# Side chain by side chain: a minibinder for a blue copper protein

How does a helical binder grip a surface built largely from loops? This site, on a bacterial blue (type 1) copper domain-containing protein, offered a mixture of small residues, nonpolar side chains, charges and backbone groups. A partner had to fit that uneven surface while compensating for the water it displaced from polar atoms.

The target sequence: MRTIMKTLFAICSIALALGLSPVRAHGDDPQAGHDDTFGKPGDPAKVSRTIEVDMTDAMRFTPTKISVRKGETVRFAVTNSGRLKHEMVLGTARELRAHAELMKKFPEMEHEDPNQLSLEGGRKGELIWQFTKSGTFDFACLQPGHFEAGMRGRIAVK

The starting 87-residue minibinder: MPSEDFERLLEQLAEAFDIPNNEEVREKIASLDLTPEELAYMFSAAAKQKMSGKFDGEIIPEYTERLTEEELEKFREFMEILREFRQ

Modelled complex:
Amino acid sequence: MRTIMKTLFAICSIALALGLSPVRAHGDDPQAGHDDTFGKPGDPAKVSRTIEVDMTDAMRFTPTKISVRKGETVRFAVTNSGRLKHEMVLGTARELRAHAELMKKFPEMEHEDPNQLSLEGGRKGELIWQFTKSGTFDFACLQPGHFEAGMRGRIAVK
Amino acid sequence: MPSEDFERLLEQLAEAFDIPNNEEVREKIASLDLTPEELAYMFSAAAKQKMSGKFDGEIIPEYTERLTEEELEKFREFMEILREFRQ
């Protein structure tokens, strides 16, 4: 704790003195330190299209299959039409299964990552993502029990 | 016609709880007269019971808070079906 705190304070001090460099370094999002597995947070000004996604208490996304192009920045306009809390979490199949296993052990865990959107019943929101690698990726609701009930979908990036 | 969501949930249920996907199990679950949304909720509640190590134990009230007393009785029957047919 002490070592991390000293390092962070020194970096923050220099950044503030040089005109808020931390704000301009937002391009170094939390996923930049790991290889580009499927993409990164999208720039709203570069959105090429909007895809509407609905989540229901039948543990279903509509649509369940989405196709996008490599390099495309997509706005997912998400509605939770149910009464339960639902979420849309983007990732690889492996990442989402691993995350679902963690939710089994820690069901109260909050997660606020750029690759996900959580909505209370009846709410709407958006998730903006740039797909930087071709392949097959997934989206899912990781609320406890929902992933197991099959609340999952697929994204093909071509 | 049978709901596509209901049938999908039955297939997922069979896999998740290691129960047979046969006519007897289908008939017992169908006798509970659940909507797809009710089945999905009870499925998620049963999964929480299993994840907490309480699959054979008493129902944890926090997992069934959205159920009425009538629905809670259906959930008890649902859990008995799952316990009876697990492999």

Every structure and binding effect described here was computed, not measured. Each round mutated the baseline, meaning the best design so far, and was judged against it. All mutations were in the binder.

## Round 1: Glu37Lys/Ala40Glu

In the binder's third helix, Glu37 rested against target Asp57, and Ala40 against target Ala58 and Met59. With Glu37Lys/Ala40Glu, predicted affinity fell sharply. No reliable bound arrangement emerged, and the pair was dropped. A charged glutamate may have crowded the alanine's space, but neither mutation was tested alone.

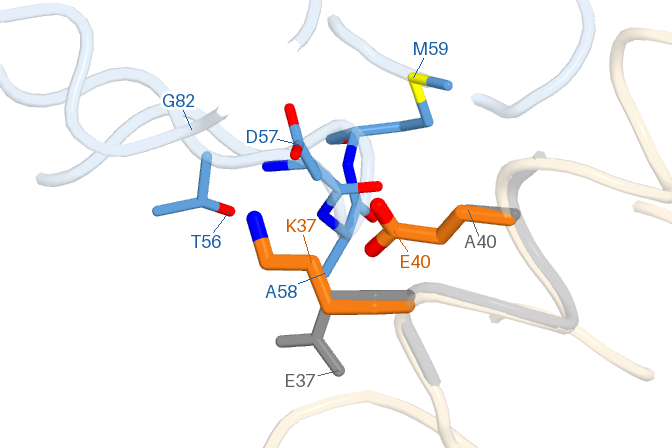
Glu37Lys/Ala40Glu overlaid on the baseline complex near target Asp57, Ala58 and Met59, with old side chains gray, new ones orange and target residues blue. Here and below, any dashes link polar atoms that lie close in one sampled model; only those that persist from model to model count as bonds in the text.

## Round 2: Leu9Ile

Leu9, in the binder's first helix, only grazed target Ala58 and Ala149. Relative to the baseline, Leu9Ile made the predicted interaction much weaker, and the binder could not be placed with confidence. Isoleucine is leucine's size but branches nearer the backbone, so shape probably mattered, perhaps for the binder's own packing. Leucine stayed.

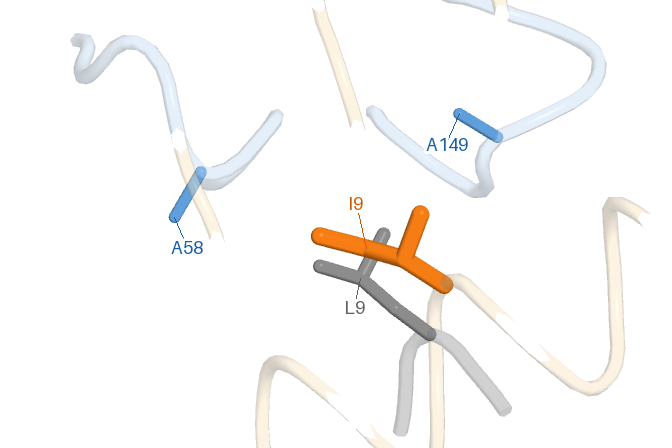
Leu9Ile beside target Ala58 and Ala149.

## Round 3: Arg66His

Arg66, in a binder loop, lay against target Leu84. In silico, the Arg66His variant's affinity improved greatly, and it became the baseline.

Histidine kept the Leu84 contact. Elsewhere, binder Arg8 met target Arg60, binder Leu9 reached target Met59, and binder Tyr41 formed a hydrogen bond to target Asp57. Binder Ala40 and Ser44 lost their respective contacts with target Ala58 and Gly145. Replacing a long, charged side chain with a compact ring may have let the whole binder settle more favorably.

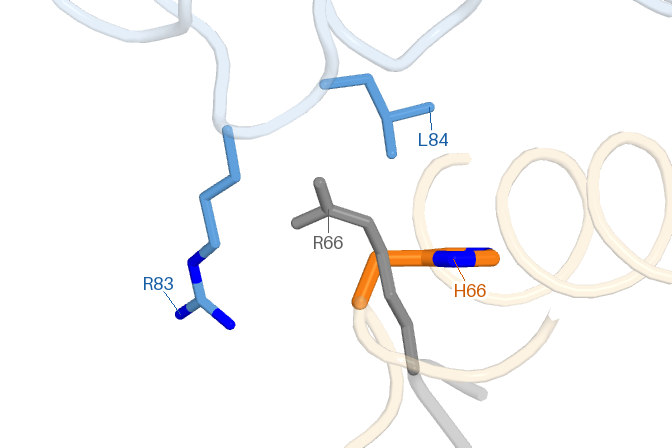
Arg66His beside target Arg83 and Leu84.

## Round 4: Met51Ala

Met51, in the binder's third helix, touched target Lys104, Pro107 and Pro144. Met51Ala went in, and predicted affinity was roughly maintained. Alanine lost Pro144, while binder Phe43 gained contact with target Gly145 and binder Ser44 hydrogen-bonded to target His146. Those gains may have offset the loss. The baseline kept methionine.

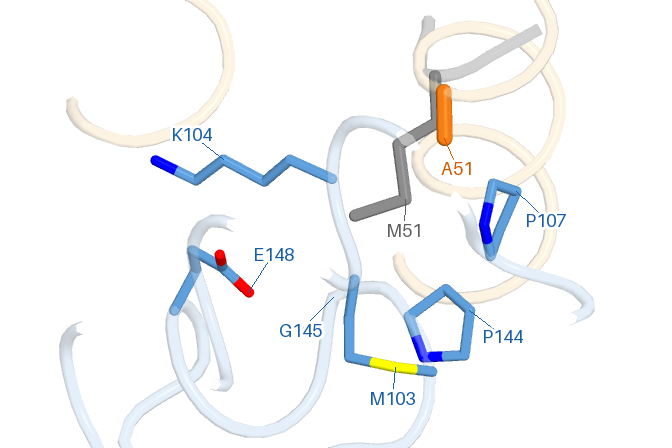
Met51Ala near target Lys104, Pro107 and Pro144.

## Round 5: Phe43Ile

On the same helix, Phe43 pressed against target Glu148 and Ala149. With Phe43Ile, computed affinity dropped steeply. Isoleucine only brushed target Gly145 and Ala149, suggesting that a shorter, branched hydrophobe could not cover the surface the flat ring had reached. Phenylalanine was retained.

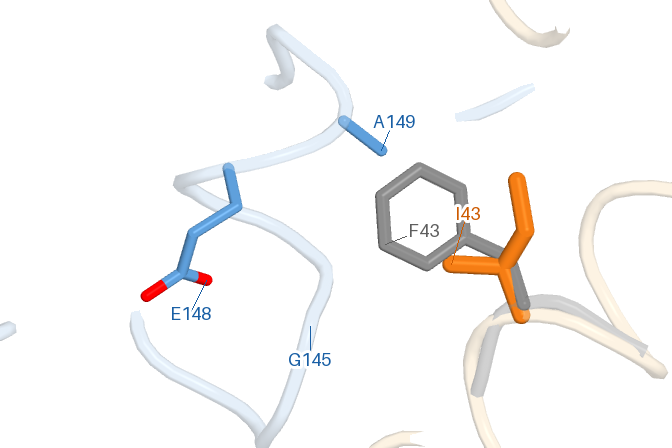
Phe43Ile facing target Gly145, Glu148 and Ala149.

## Round 6: Gln12Asn

Gln12, in the binder's first helix, contacted target Ala149 and Gly150. Gln12Asn made the modelled interaction stronger than the baseline's and was carried forward. Asparagine gave up Gly150, stayed against Ala149 and added a hydrogen bond to that residue's backbone. Being one methylene shorter probably put the same amide group at a better bonding distance.

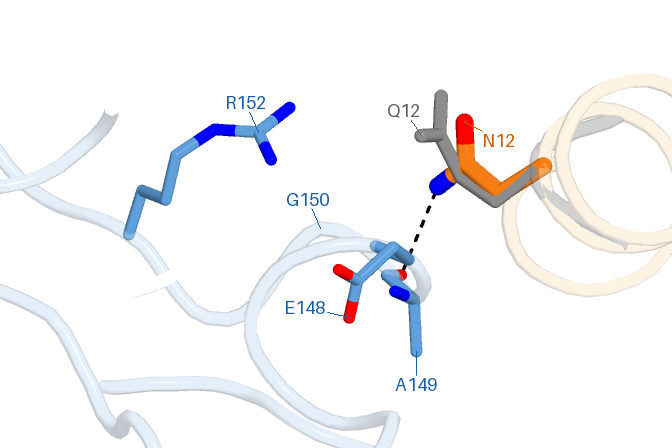
Gln12Asn near target Glu148, Ala149 and Gly150.

## Round 7: Glu38Gln

Glu38, in the binder's third helix, had no consistent partner on the target. The Glu38Gln variant's predicted affinity was on par with the baseline. Glutamine found no lasting partner either, so the charge here probably mattered little. The mutation was not kept.

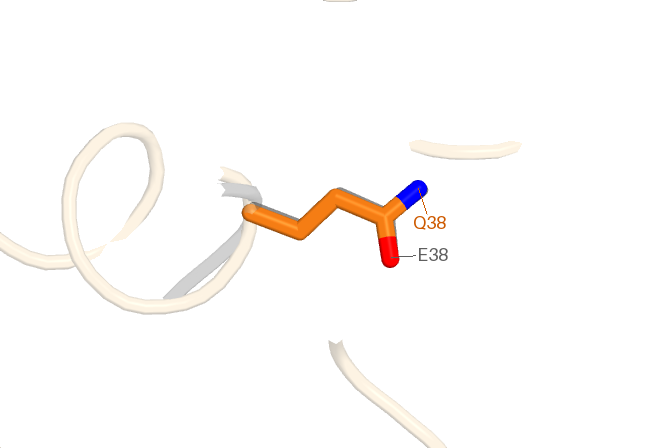
Glu38Gln, with no target residue close enough to be drawn.

## Round 8: Phe43Asp

Phe43Asp replaced the binder's ring beside target Glu148 and Ala149 with a short acid. Predicted affinity worsened severely, and the variant was set aside. No convincing complex formed in the model. Aspartate offered little nonpolar surface and may also have been repelled by Glu148.

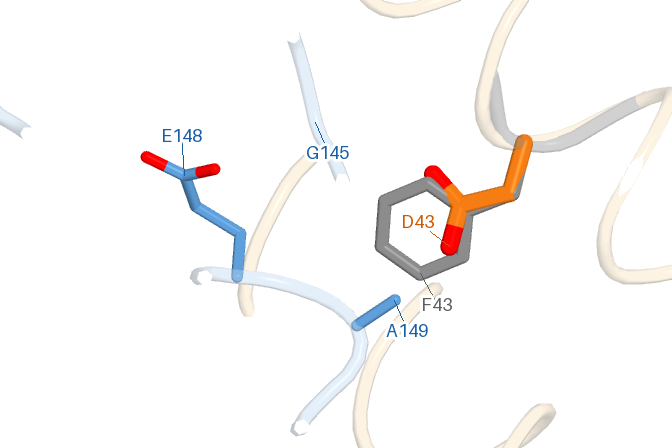
Phe43Asp overlaid on the baseline complex near target Gly145, Glu148 and Ala149.

## Round 9: Leu9Gly

Binder Leu9 by now leaned on target Met59. With Leu9Gly, expected affinity fell far below the baseline, and the binding orientation became uncertain. Glycine removes the side chain and tends to destabilize helices. Together with the isoleucine result, this suggested that the position needed both leucine's bulk and its shape, and leucine remained.

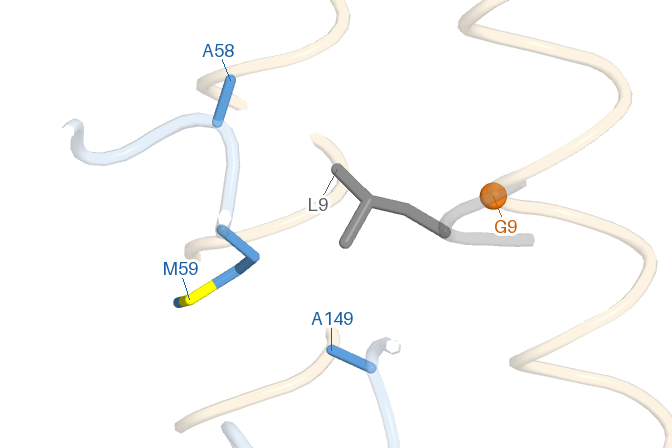
Leu9Gly near target Ala58, Met59 and Ala149.

## Round 10: Asp5Asn/Phe43Lys

Asp5, in the binder's first helix, touched target Ala58 and formed a salt bridge with target Arg60, while binder Phe43 covered target Glu148 and Ala149. Relative to the baseline, Asp5Asn/Phe43Lys made the predicted interaction far weaker. It yielded no dependable bound structure and was discarded. Earlier rounds suggested that losing the ring could have been enough, so the salt bridge's value remained unknown.

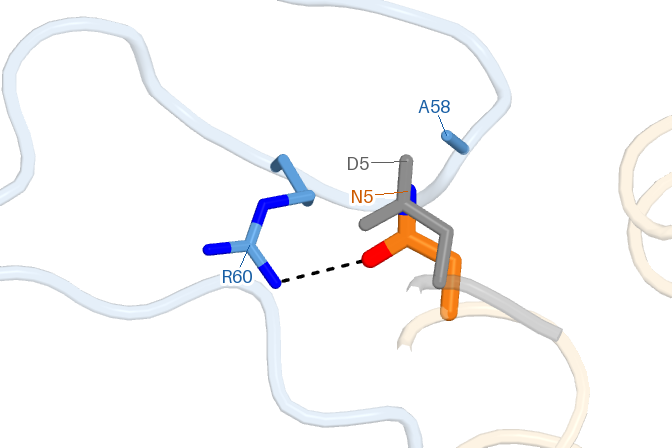
Asp5Asn beside target Ala58 and Arg60.

## Round 11: Met51Ile

Binder Met51 still lay across target Lys104, Pro107 and Pro144. In silico, the Met51Ile variant's affinity roughly matched the baseline, which stayed in place. Isoleucine held Lys104 and Pro144 but lost Pro107, and binder Ala16 picked up target Glu148. With alanine also tolerated, this position appeared undemanding about size and shape.

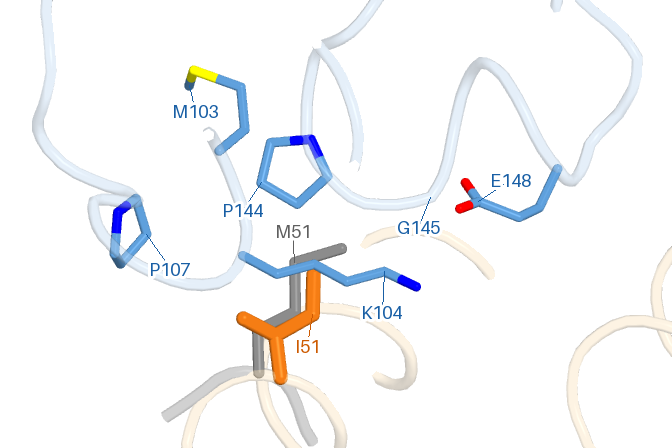
Met51Ile near target Lys104, Pro107 and Pro144.

## Round 12: Arg8Val/Glu37His

Arg8, in the binder's first helix, hydrogen-bonded to the backbone of target Ala58, Met59 and Ala149, while touching the similarly charged target Arg60. Binder Glu37 sat against target Asp57. After Arg8Val/Glu37His, predicted affinity worsened, and neither mutation was kept.

Histidine still touched Asp57, but valine made no persistent target contact. Binder Phe43 gained target Gly145, and binder Ser44 hydrogen-bonded to target His146. Losing arginine's hydrogen bonds plausibly outweighed these gains and any relief from repulsion, although Glu37His may have contributed.

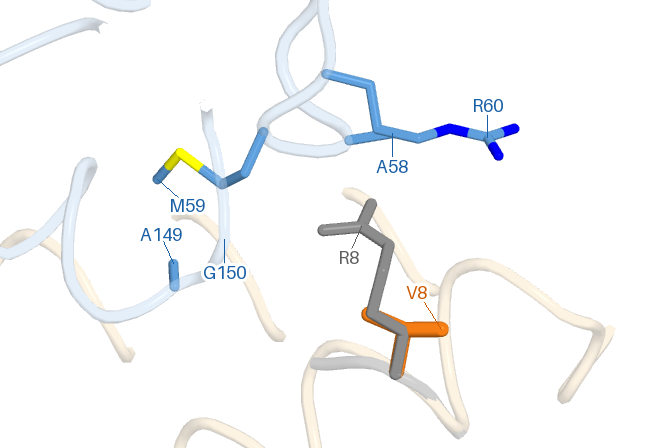
Arg8Val near target Ala58, Met59, Arg60 and Ala149.

## Round 13: Tyr63Phe

Tyr63, in a binder loop, made glancing contact with target Glu108. With Tyr63Phe, computed affinity stayed about where it was. Phenylalanine did not consistently reach the target, implying that the hydroxyl and its faint contact added little. The baseline kept tyrosine.

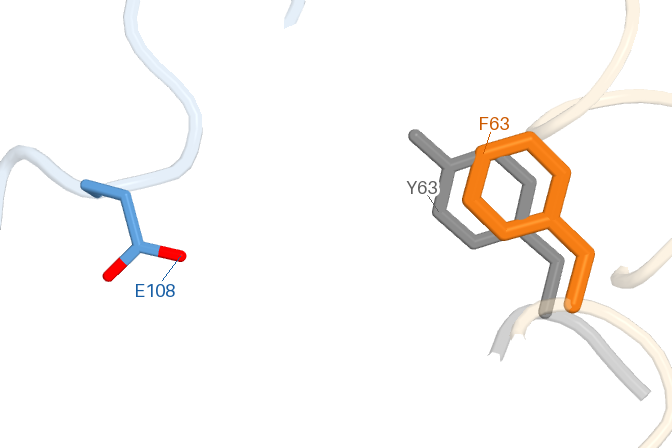
Tyr63Phe near target Glu108.

## Round 14: Phe43Asn

Phe43Asn put a neutral amide where the binder's ring met target Glu148 and Ala149. It made the modelled interaction much weaker than the baseline's and was dropped. Asparagine merely skimmed Ala149. Because neutral, charged and aliphatic replacements all fared badly, the missing ring was a likelier common cause than charge.

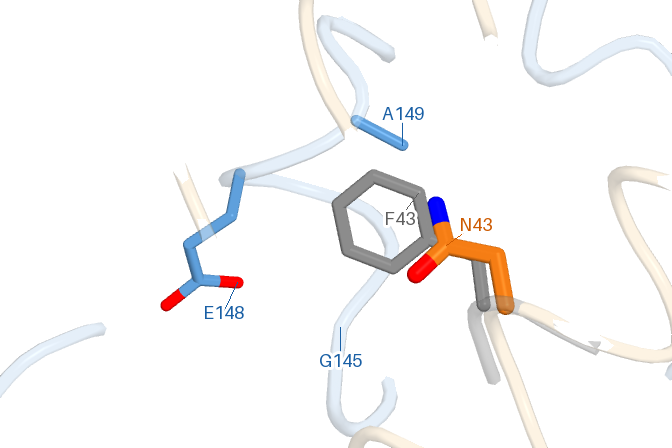
Phe43Asn facing target Gly145, Glu148 and Ala149.

## Round 15: Ala40Gly/Tyr41Ile

In the binder's third helix, Ala40 touched target Met59. Its neighbor Tyr41 lay against target Asp57, Arg83 and Leu84, hydrogen-bonding to Asp57. The Ala40Gly/Tyr41Ile variant's predicted affinity improved over the baseline, and both mutations were kept.

Glycine only lightly touched target Asp57, Met59 and Leu84. Isoleucine retained Asp57 and Leu84 but lost Arg83 and the hydrogen bond. Meanwhile, binder Leu9 and Glu37 both reached target Ala58, and binder Ser44 hydrogen-bonded to target His146. Smaller side chains may have allowed a closer fit, though the credit could not be divided between them.

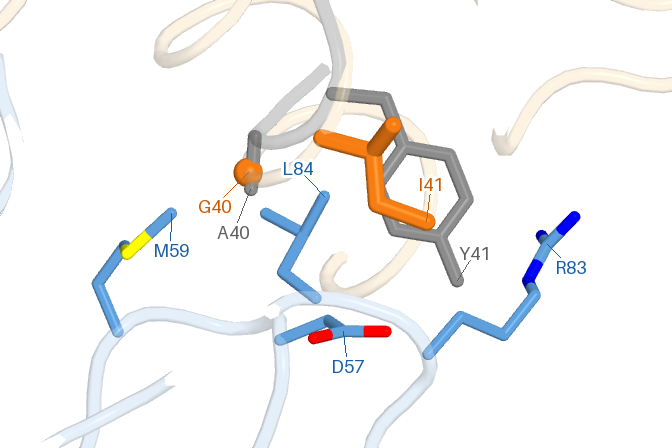
Ala40Gly/Tyr41Ile near target Asp57, Met59, Arg83 and Leu84.

## The best design: Gln12Asn/Ala40Gly/Tyr41Ile/Arg66His

The top-ranked sequence: MPSEDFERLLENLAEAFDIPNNEEVREKIASLDLTPEELGIMFSAAAKQKMSGKFDGEIIPEYTEHLTEEELEKFREFMEILREFRQ

This design ranked far above the start in predicted binding, and its interface was modelled with confidence. Binder His66 touched target Arg83 and Leu84 and made hydrogen bonds with Arg83 involving the backbone, while Glu71, in the binder's fourth helix, formed a salt bridge with the same arginine.

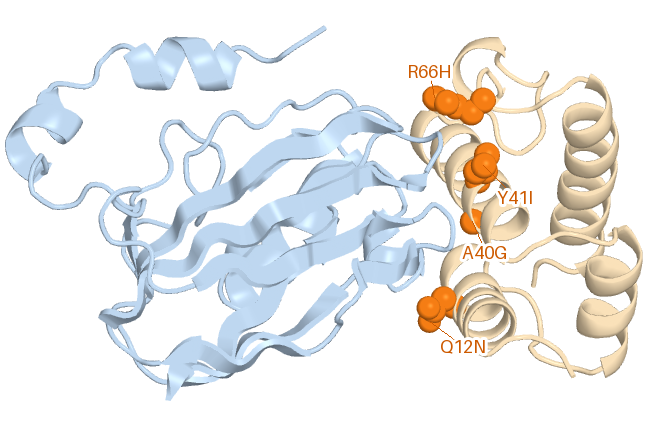
The final complex, with the target pale blue, the binder pale orange and side chains that differ from the start as orange spheres.

## What this target wants from a binder

The predictions favored two specifically shaped hydrophobes on the binder: the Phe43 ring against target Ala149, and Leu9 against target Ala58 and Met59. They also favored polar groups that reached the target's backbone, namely the short amide of Asn12 and probably Arg8, which was only mutated in a pair.

Near target Asp57 and Leu84, compact binder residues came out ahead: histidine over arginine at 66, and Gly40 together with Ile41. Binder positions 38, 51 and 63 tolerated the substitutions tried, while the salt bridges from Asp5 and Glu71 were never tested in isolation.

The predictions argued against replacing binder Phe43 with a smaller or charged residue, reshaping or removing the Leu9 side chain, and combining Lys37 with Glu40 or Val8 with His37.